# Antibody swaps against an Amycolatopsis winged helix-turn-helix domain

The surface this antibody Fv covers is a patch of helices and neighbouring loops, where leucine, methionine and tryptophan side chains lie among arginines. It belongs to a winged helix-turn-helix domain-containing protein from Amycolatopsis. All structures and binding effects here are predicted, not measured.

Target: MTDVIERTPSQEPVVRVQGLEMNLRTGKVRLRGEAVHLTPTEFRLLRMLMLNPNRVSPGWLLERALGGDSRKVRFYVGRLRRKLGDRHHVLIRTAHGAGYRLAGRTASP

Starting design: VH: QVQLVQSGSELKKPGASVKVSCKASEYDFILLLFNWVKQAPGQGFEWMGWIFGLYDLQTYAQGFTGRFVFSLDTSVSTAYLQISSLKAEDTATYYCANLLFADDQYWGQGTTVTVSS VL: DVVMTQTPPSLPVNPGEPASISCRSSQSLVNSGGNTYLHWYLQKPGQSPQLLIYKVSNRLSGVPDRFSGSGSGTDFTLKISWVEAEDVGVYFCSQNLGEKHTFGGGTKLEIK

Modelled complex:
Amino acid sequence: MTDVIERTPSQEPVVRVQGLEMNLRTGKVRLRGEAVHLTPTEFRLLRMLMLNPNRVSPGWLLERALGGDSRKVRFYVGRLRRKLGDRHHVLIRTAHGAGYRLAGRTASP
Amino acid sequence: QVQLVQSGSELKKPGASVKVSCKASEYDFILLLFNWVKQAPGQGFEWMGWIFGLYDLQTYAQGFTGRFVFSLDTSVSTAYLQISSLKAEDTATYYCANLLFADDQYWGQGTTVTVSS
Amino acid sequence: DVVMTQTPPSLPVNPGEPASISCRSSQSLVNSGGNTYLHWYLQKPGQSPQLLIYKVSNRLSGVPDRFSGSGSGTDFTLKISWVEAEDVGVYFCSQNLGEKHTFGGGTKLEIK
């Protein structure tokens, strides 16, 4: 099972990708069970990426989601990579000229 | 696979309004970015803009900023195009389409709106 | 806005013959990462458009290999190695370098 988005009752709408877990209702994020504290803007960006795993979210769409500044997208991708320990850019991948994607394979065996 | 099923064709008089519906078959309705595209009789396509449920984003092409309104109803997984103050030049087939990923596109079957006096 | 100019507007061909359709854009369709956002559609009579080729030369699954796309920058070609009756319809090129889409005027392919 690759990128599972749970369609459960509203009280537990959880998205899981590659060891990341996001509760869409509460905004709580965990990586391999450990809490990750995100600003509202970082959460907004990560949510866009997690809801379309392994698909490139176009840069123009991410810009609109973050208020229209392309430098803002690059800046917050960098902050997310740092907070997620993604030093080698293997979780959040750059598709040069096109946008960003979250590597979408499930963490299953 | 996403399927987009549009409402039936409409015959309207100038000055009336029409609301075209586009029902999506997928659970992930808020992840669908709905483009609207106009095709006048015997002509090519004119992109009208898009609406995206996640974060309530939308944009309109320059020629479609007045009488044209996009909306969504997530409870019935349906996107809408409303055209007010209909003019003869609005006679066209209108398509909803998900075009976000170039290799994975979905088009509705089209809704023909005919405006005649 | 990017203008797409498509030629010819009408293309009568005999079954089994090749066909070639040209599309020219008013500006480059190449993004900063080197991808070219030019696509080809077929609209059969009474139907919505169906995508044939995306990003110049990539055939969509299920599209016969007799369809091929080529070109670069601003000048693009769709070729059909041999035309079959099922190929009848109007072909459109399109671009979406950014969020906006523009379309060529179409080429009506007819069997002689």

Binder residues are marked VH or VL and numbered sequentially along each chain, not by an antibody scheme. At the start, CDR-H2 covers the target helices around Met48 and Leu61, CDR-H3 reaches target Arg55 and Pro58, and VL meets target Trp60, Arg64 and Gly97.

## Step 1: VL Glu99Val

VL Glu99Val, in CDR-L3, scores far below the starting design. The glutamate lies against target Trp60 and forms a salt bridge with target Arg64. Valine cannot pair with that charge, a likely cause of the drop, though the variant has no reliable placement to inspect.

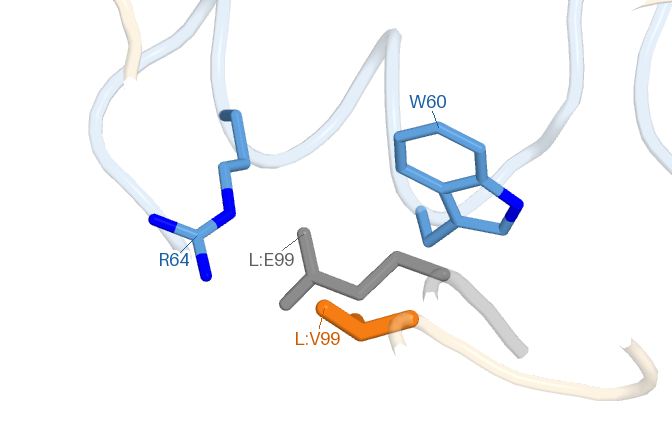
VL Glu99Val overlaid on the earlier pose, with the old side chain gray, the new one orange, and target Trp60 and Arg64 blue. In every panel, a dashed line is a polar contact in that particular model; the text goes by what most predictions agree on, which may be fewer bonds.

## Step 2: VH Phe52Arg

VH Phe52Arg also scores far below the start. This CDR-H2 phenylalanine rests on target Met48 and Leu61, and with arginine the binding pose becomes uncertain. Burying a charge against those nonpolar side chains is probably costly.

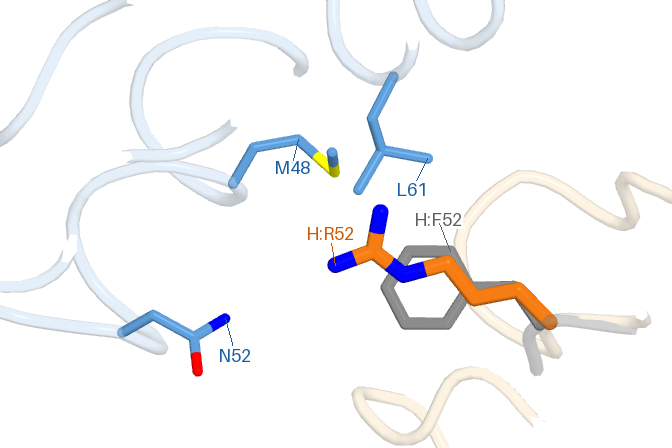
VH Phe52Arg overlaid on the earlier pose, with target Met48, Asn52 and Leu61.

## Step 3: VH Leu100Gln

With VH Leu100Gln in CDR-H3, the design scores below the start. Leucine nestles against target Pro58, Trp60 and Leu61, whereas glutamine only grazes target Asn52 and Pro58. VL Ser32 gains a hydrogen bond to the target Gly97 backbone, apparently too little to repay the lost nonpolar contact.

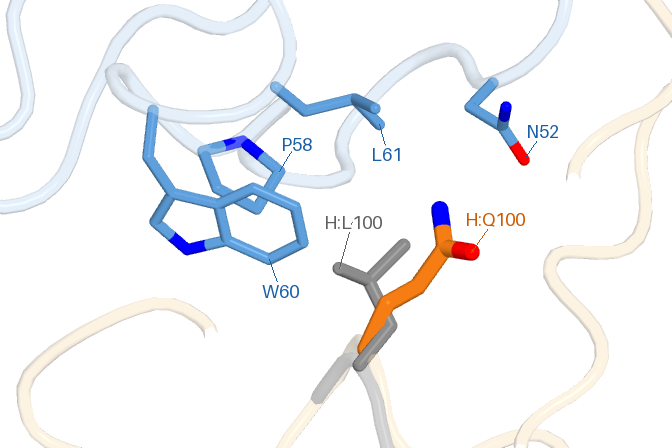
VH Leu100Gln with target Asn52, Pro58, Trp60 and Leu61.

## Step 4: VH Tyr27Leu, Tyr55Phe, Leu100Glu and Asp103Gly

Together, VH Tyr27Leu, Tyr55Phe, Leu100Glu and Asp103Gly score far below the start. The swaps remove a ring from beside target Arg7, the hydroxyl that bonds to the target Arg44 backbone, and an acid paired with target Arg55. They also put a charge where leucine meets target Pro58. No dependable pose emerges, and the blame cannot be divided.

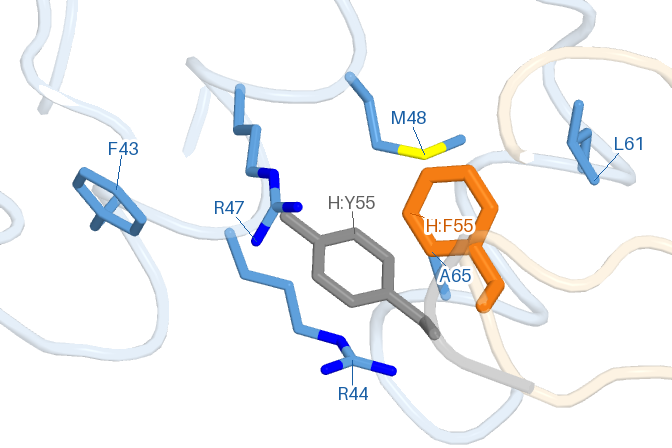
VH Tyr55Phe overlaid on the earlier pose, with target residues including Arg44, Arg47 and Met48.

## Step 5: VH Phe101Ile

The CDR-H3 swap VH Phe101Ile scores below the start. Phenylalanine contacts target Asn52 and Arg55, while isoleucine keeps only Arg55. VH Asp103 also loses its salt bridge to that arginine, and VH Leu54 leaves target Arg47. The branched side chain may unsettle how the loop sits.

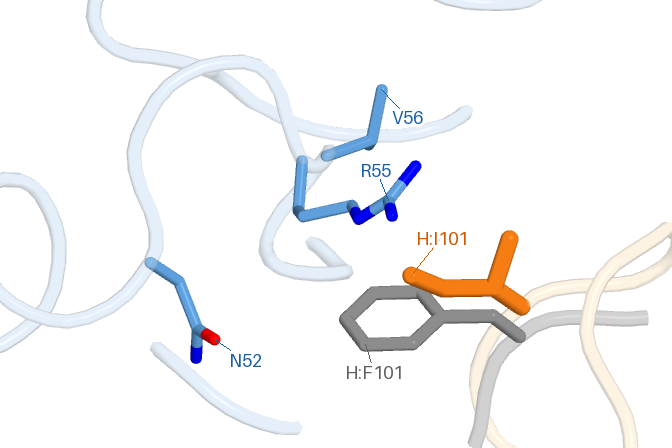
VH Phe101Ile with target Asn52, Arg55 and Val56.

## Step 6: VH Phe29Asn

VH Phe29Asn, in CDR-H1, scores above the start and becomes the current lead. Phenylalanine makes no lasting target contact, and asparagine just brushes target Leu51 and Asn52. Meanwhile, VH Leu100 loses contact with target Leu61. These contacts do not explain the gain.

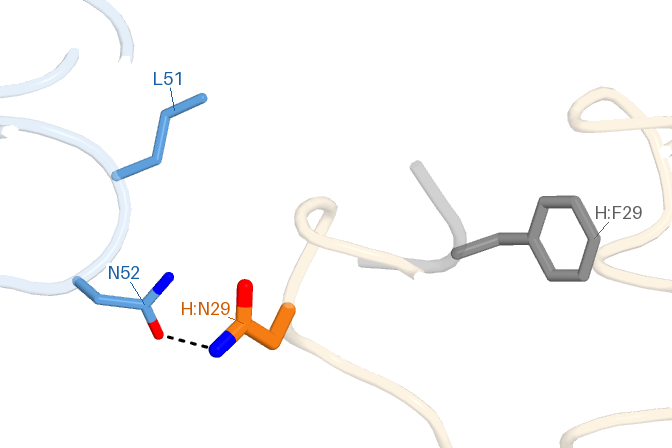
VH Phe29Asn with target Leu51 and Asn52, the old binder overlaid on the new pose.

## Step 7: VL Asn31Asp

VL Asn31Asp scores above the current lead and is carried forward. This CDR-L1 position stays against target Gly97 but gives up its hydrogen bond to that backbone. New hydrogen bonds run from the backbones of VL Ser32 and VL Gly98 to target His96 and Trp60, respectively. The benefit may come from better seating of the VL loops.

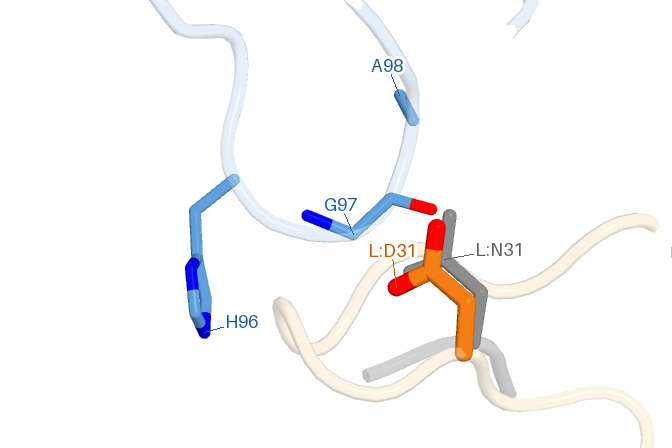
VL Asn31Asp with target His96, Gly97 and Ala98.

## Step 8: VH Leu31Ile

VH Leu31Ile scores about level with the current lead and is not kept. Although this CDR-H1 leucine meets target Leu51 in the starting design, it has no consistent contact by now, and neither does isoleucine. The VH Asp104 salt bridge to target Arg55 and the VL Ser32 bond to target His96 disappear without evident cost.

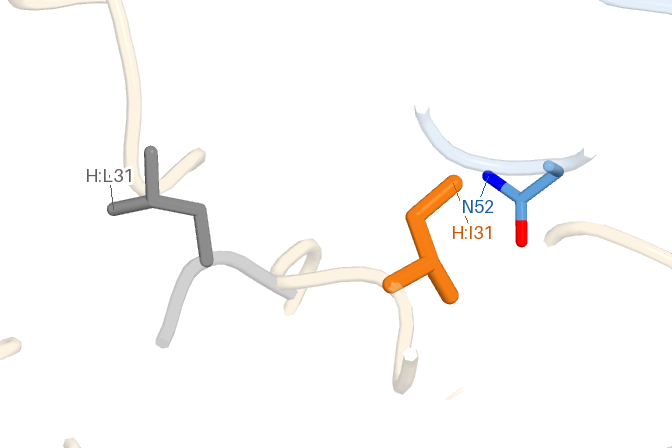
VH Leu31Ile with target Asn52, the old binder overlaid on the new pose.

## Step 9: VH Asp28Arg, Gly53Asn and Phe101Asn; VL Lys100Ser

The combination of VH Asp28Arg, Gly53Asn and Phe101Asn with VL Lys100Ser scores above the current lead and replaces it. VH Asn101 trades the ring's contacts with target Asn52 and Arg55 for a hydrogen bond to the target Val56 backbone, a role that suits a small amide. VH Arg28 newly skims target Leu24 and Leu51. The other swapped positions have no regular target contact before or after.

The pose also shifts. VH Leu31 settles against target Met48 and Leu51, bonding backbone to backbone with the latter. VH Leu33, Leu54 and Leu100 lose contact with target Leu61, Leu51 and Trp60, respectively. The new hydrogen bonds may help, but no single swap can take the credit.

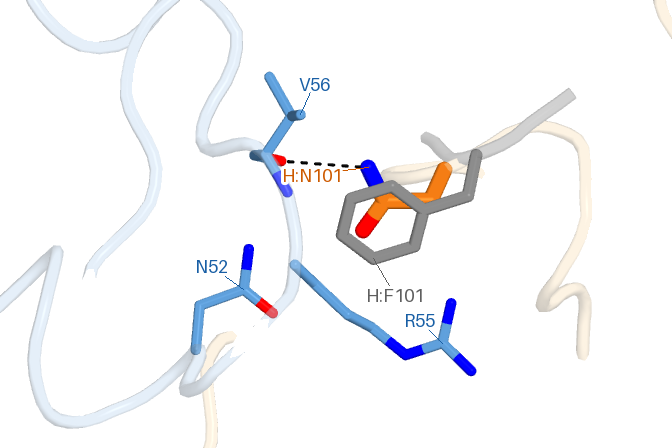
VH Phe101Asn with target Asn52, Arg55 and Val56.

## Step 10: VH Arg28Leu

VH Arg28Leu scores on a par with the current lead, so arginine stays. Either side chain makes only glancing contact with target Leu24 and Leu51, suggesting that a positive charge here matters little.

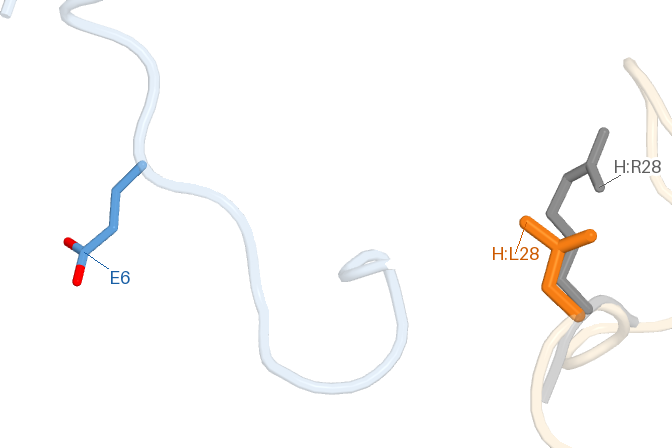
VH Arg28Leu with target Glu6.

## Step 11: VH Ile30Tyr and Tyr55Lys; VL Ser32Phe and Gly33Lys

A variant carrying VH Ile30Tyr and Tyr55Lys plus VL Ser32Phe and Gly33Lys scores far below the current lead. VH Tyr55 bonds to the target Arg44 backbone and lies against target Arg44, Met48 and Ala65. Lysine keeps the Ala65 contact and bonds to its backbone, but brings a positive charge close to Arg44. VH position 30 remains marginal at target Leu51.

The larger VL side chains both meet target His96, though the backbone bond from VL position 32 is lost. So is the VH Asn101 bond to target Val56. Repulsion and lost aromatic packing are plausible causes, but neither is isolated.

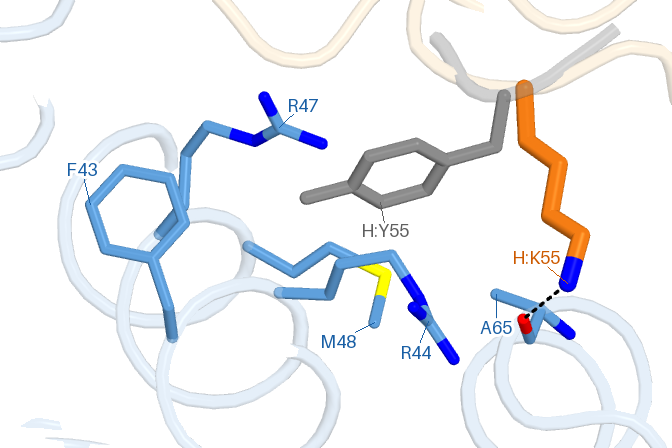
VH Tyr55Lys with target residues including Arg44, Met48 and Ala65.

## Step 12: VH Arg28Pro and Leu100Ile; VL Gly98Pro and Glu99Arg

VH Arg28Pro and Leu100Ile, joined by VL Gly98Pro and Glu99Arg, score below the current lead. VH Pro28 stays peripheral, VH Ile100 still meets target Pro58, and VL Pro98 retains the backbone bond to target Trp60. VL Arg99, however, loses the glutamate's hold on target Trp60 and Arg64, and VH Asp103 parts from target Arg55. New hydrogen bonds from VH Thr59 and Tyr106 to those target arginines seem not to compensate. Losing the VL acid probably contributes, as in step 1.

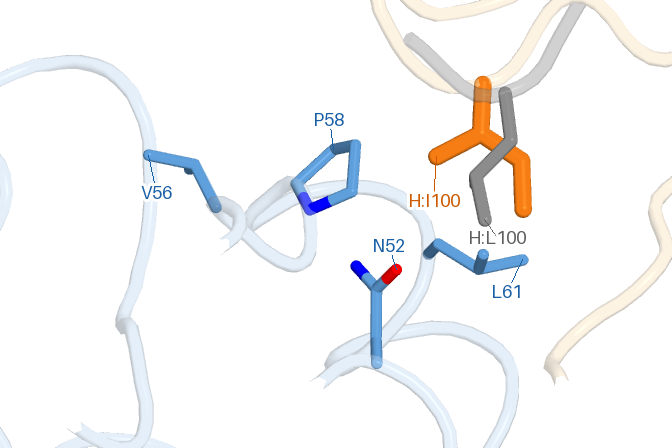
VH Leu100Ile with target Asn52, Val56, Pro58 and Leu61.

## Step 13: VL Gly98Lys

With VL Gly98Lys, the design scores much the same as the current lead, which stands. The glycine backbone bonds to target Trp60, while lysine scarcely reaches that residue. This CDR-L3 bond appears dispensable.

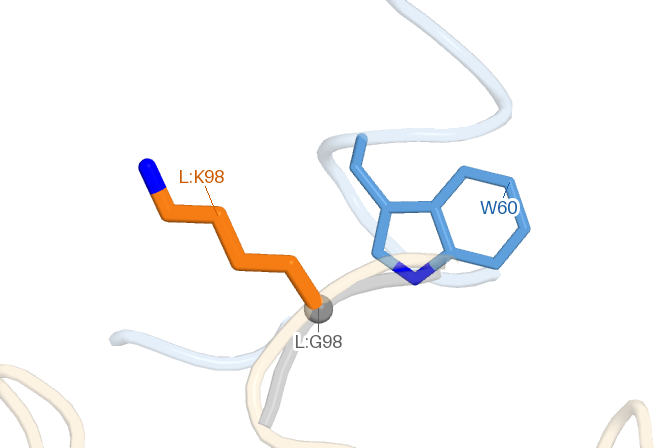
VL Gly98Lys with target Trp60.

## Step 14: VH Asp104Tyr

VH Asp104Tyr, in CDR-H3, scores about even with the current lead and is not adopted. Tyrosine keeps the contact with target Arg55 but forfeits the salt bridge. The neighbouring VH Asp103 may supply enough countercharge.

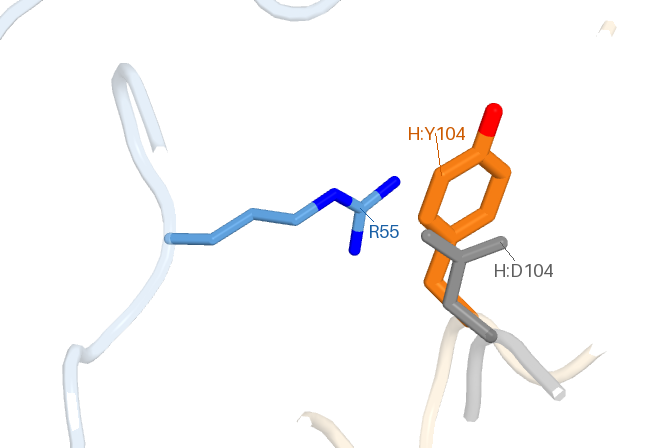
VH Asp104Tyr with target Arg55.

## Step 15: VH Leu33Tyr, Leu100Tyr and Asp103Gly; VL Asp31Tyr

VH Leu33Tyr, Leu100Tyr and Asp103Gly, together with VL Asp31Tyr, score far below the current lead. Tyrosines replace smaller residues that sit against target Trp60, Pro58 and Gly97, and glycine removes an acid paired with target Arg55. Crowding and lost charge pairing could both matter, but the modelled placement is too uncertain to tell.

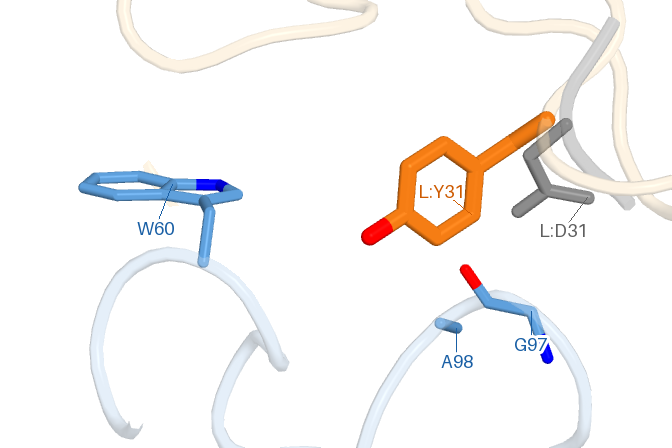
VL Asp31Tyr overlaid on the earlier pose, with target Trp60, Gly97 and Ala98.

## The final design and what this target wants

The best design comes from step 9 and scores far above the start, with a confidently predicted interface. It carries VH Asp28Arg, Phe29Asn, Gly53Asn and Phe101Asn, plus VL Asn31Asp and Lys100Ser.

Final design: VH: QVQLVQSGSELKKPGASVKVSCKASEYRNILLLFNWVKQAPGQGFEWMGWIFNLYDLQTYAQGFTGRFVFSLDTSVSTAYLQISSLKAEDTATYYCANLLNADDQYWGQGTTVTVSS VL: DVVMTQTPPSLPVNPGEPASISCRSSQSLVDSGGNTYLHWYLQKPGQSPQLLIYKVSNRLSGVPDRFSGSGSGTDFTLKISWVEAEDVGVYFCSQNLGESHTFGGGTKLEIK

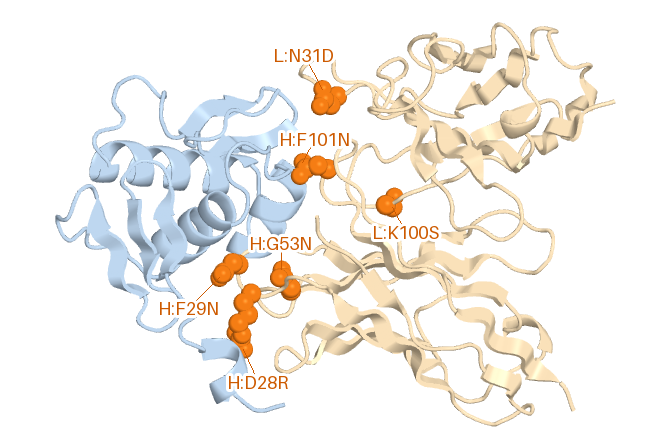
The final complex, with the target pale blue, the binder pale orange, and side chains that differ from the start as orange spheres.

The predictions favor a nonpolar centre, with VH Phe52 on target Met48 and Leu61, and VH Leu100 on target Pro58. In the final model, VH Leu31 covers target Leu51, VH Trp50 covers target Trp60, and VH Tyr55 offers both a ring and a hydroxyl at target Arg44.

Around that centre, they favor acids facing arginines: VL Glu99 for target Arg64 and, less directly tested, VH Asp103 for target Arg55. Asparagine at VH 29 and aspartate at VL 31 each help as single swaps, while asparagine at VH 101 is supported only in combination. VH 28, VH 104 and VL 98 tolerate the single swaps tried.

The predictions argue against polar or charged replacements at VH 52 and VH 100, and against removing the acid at VL 99. On the weaker evidence of combined swaps, they also disfavor a positive charge beside target Arg44 and several bulky rings added at once to existing contacts.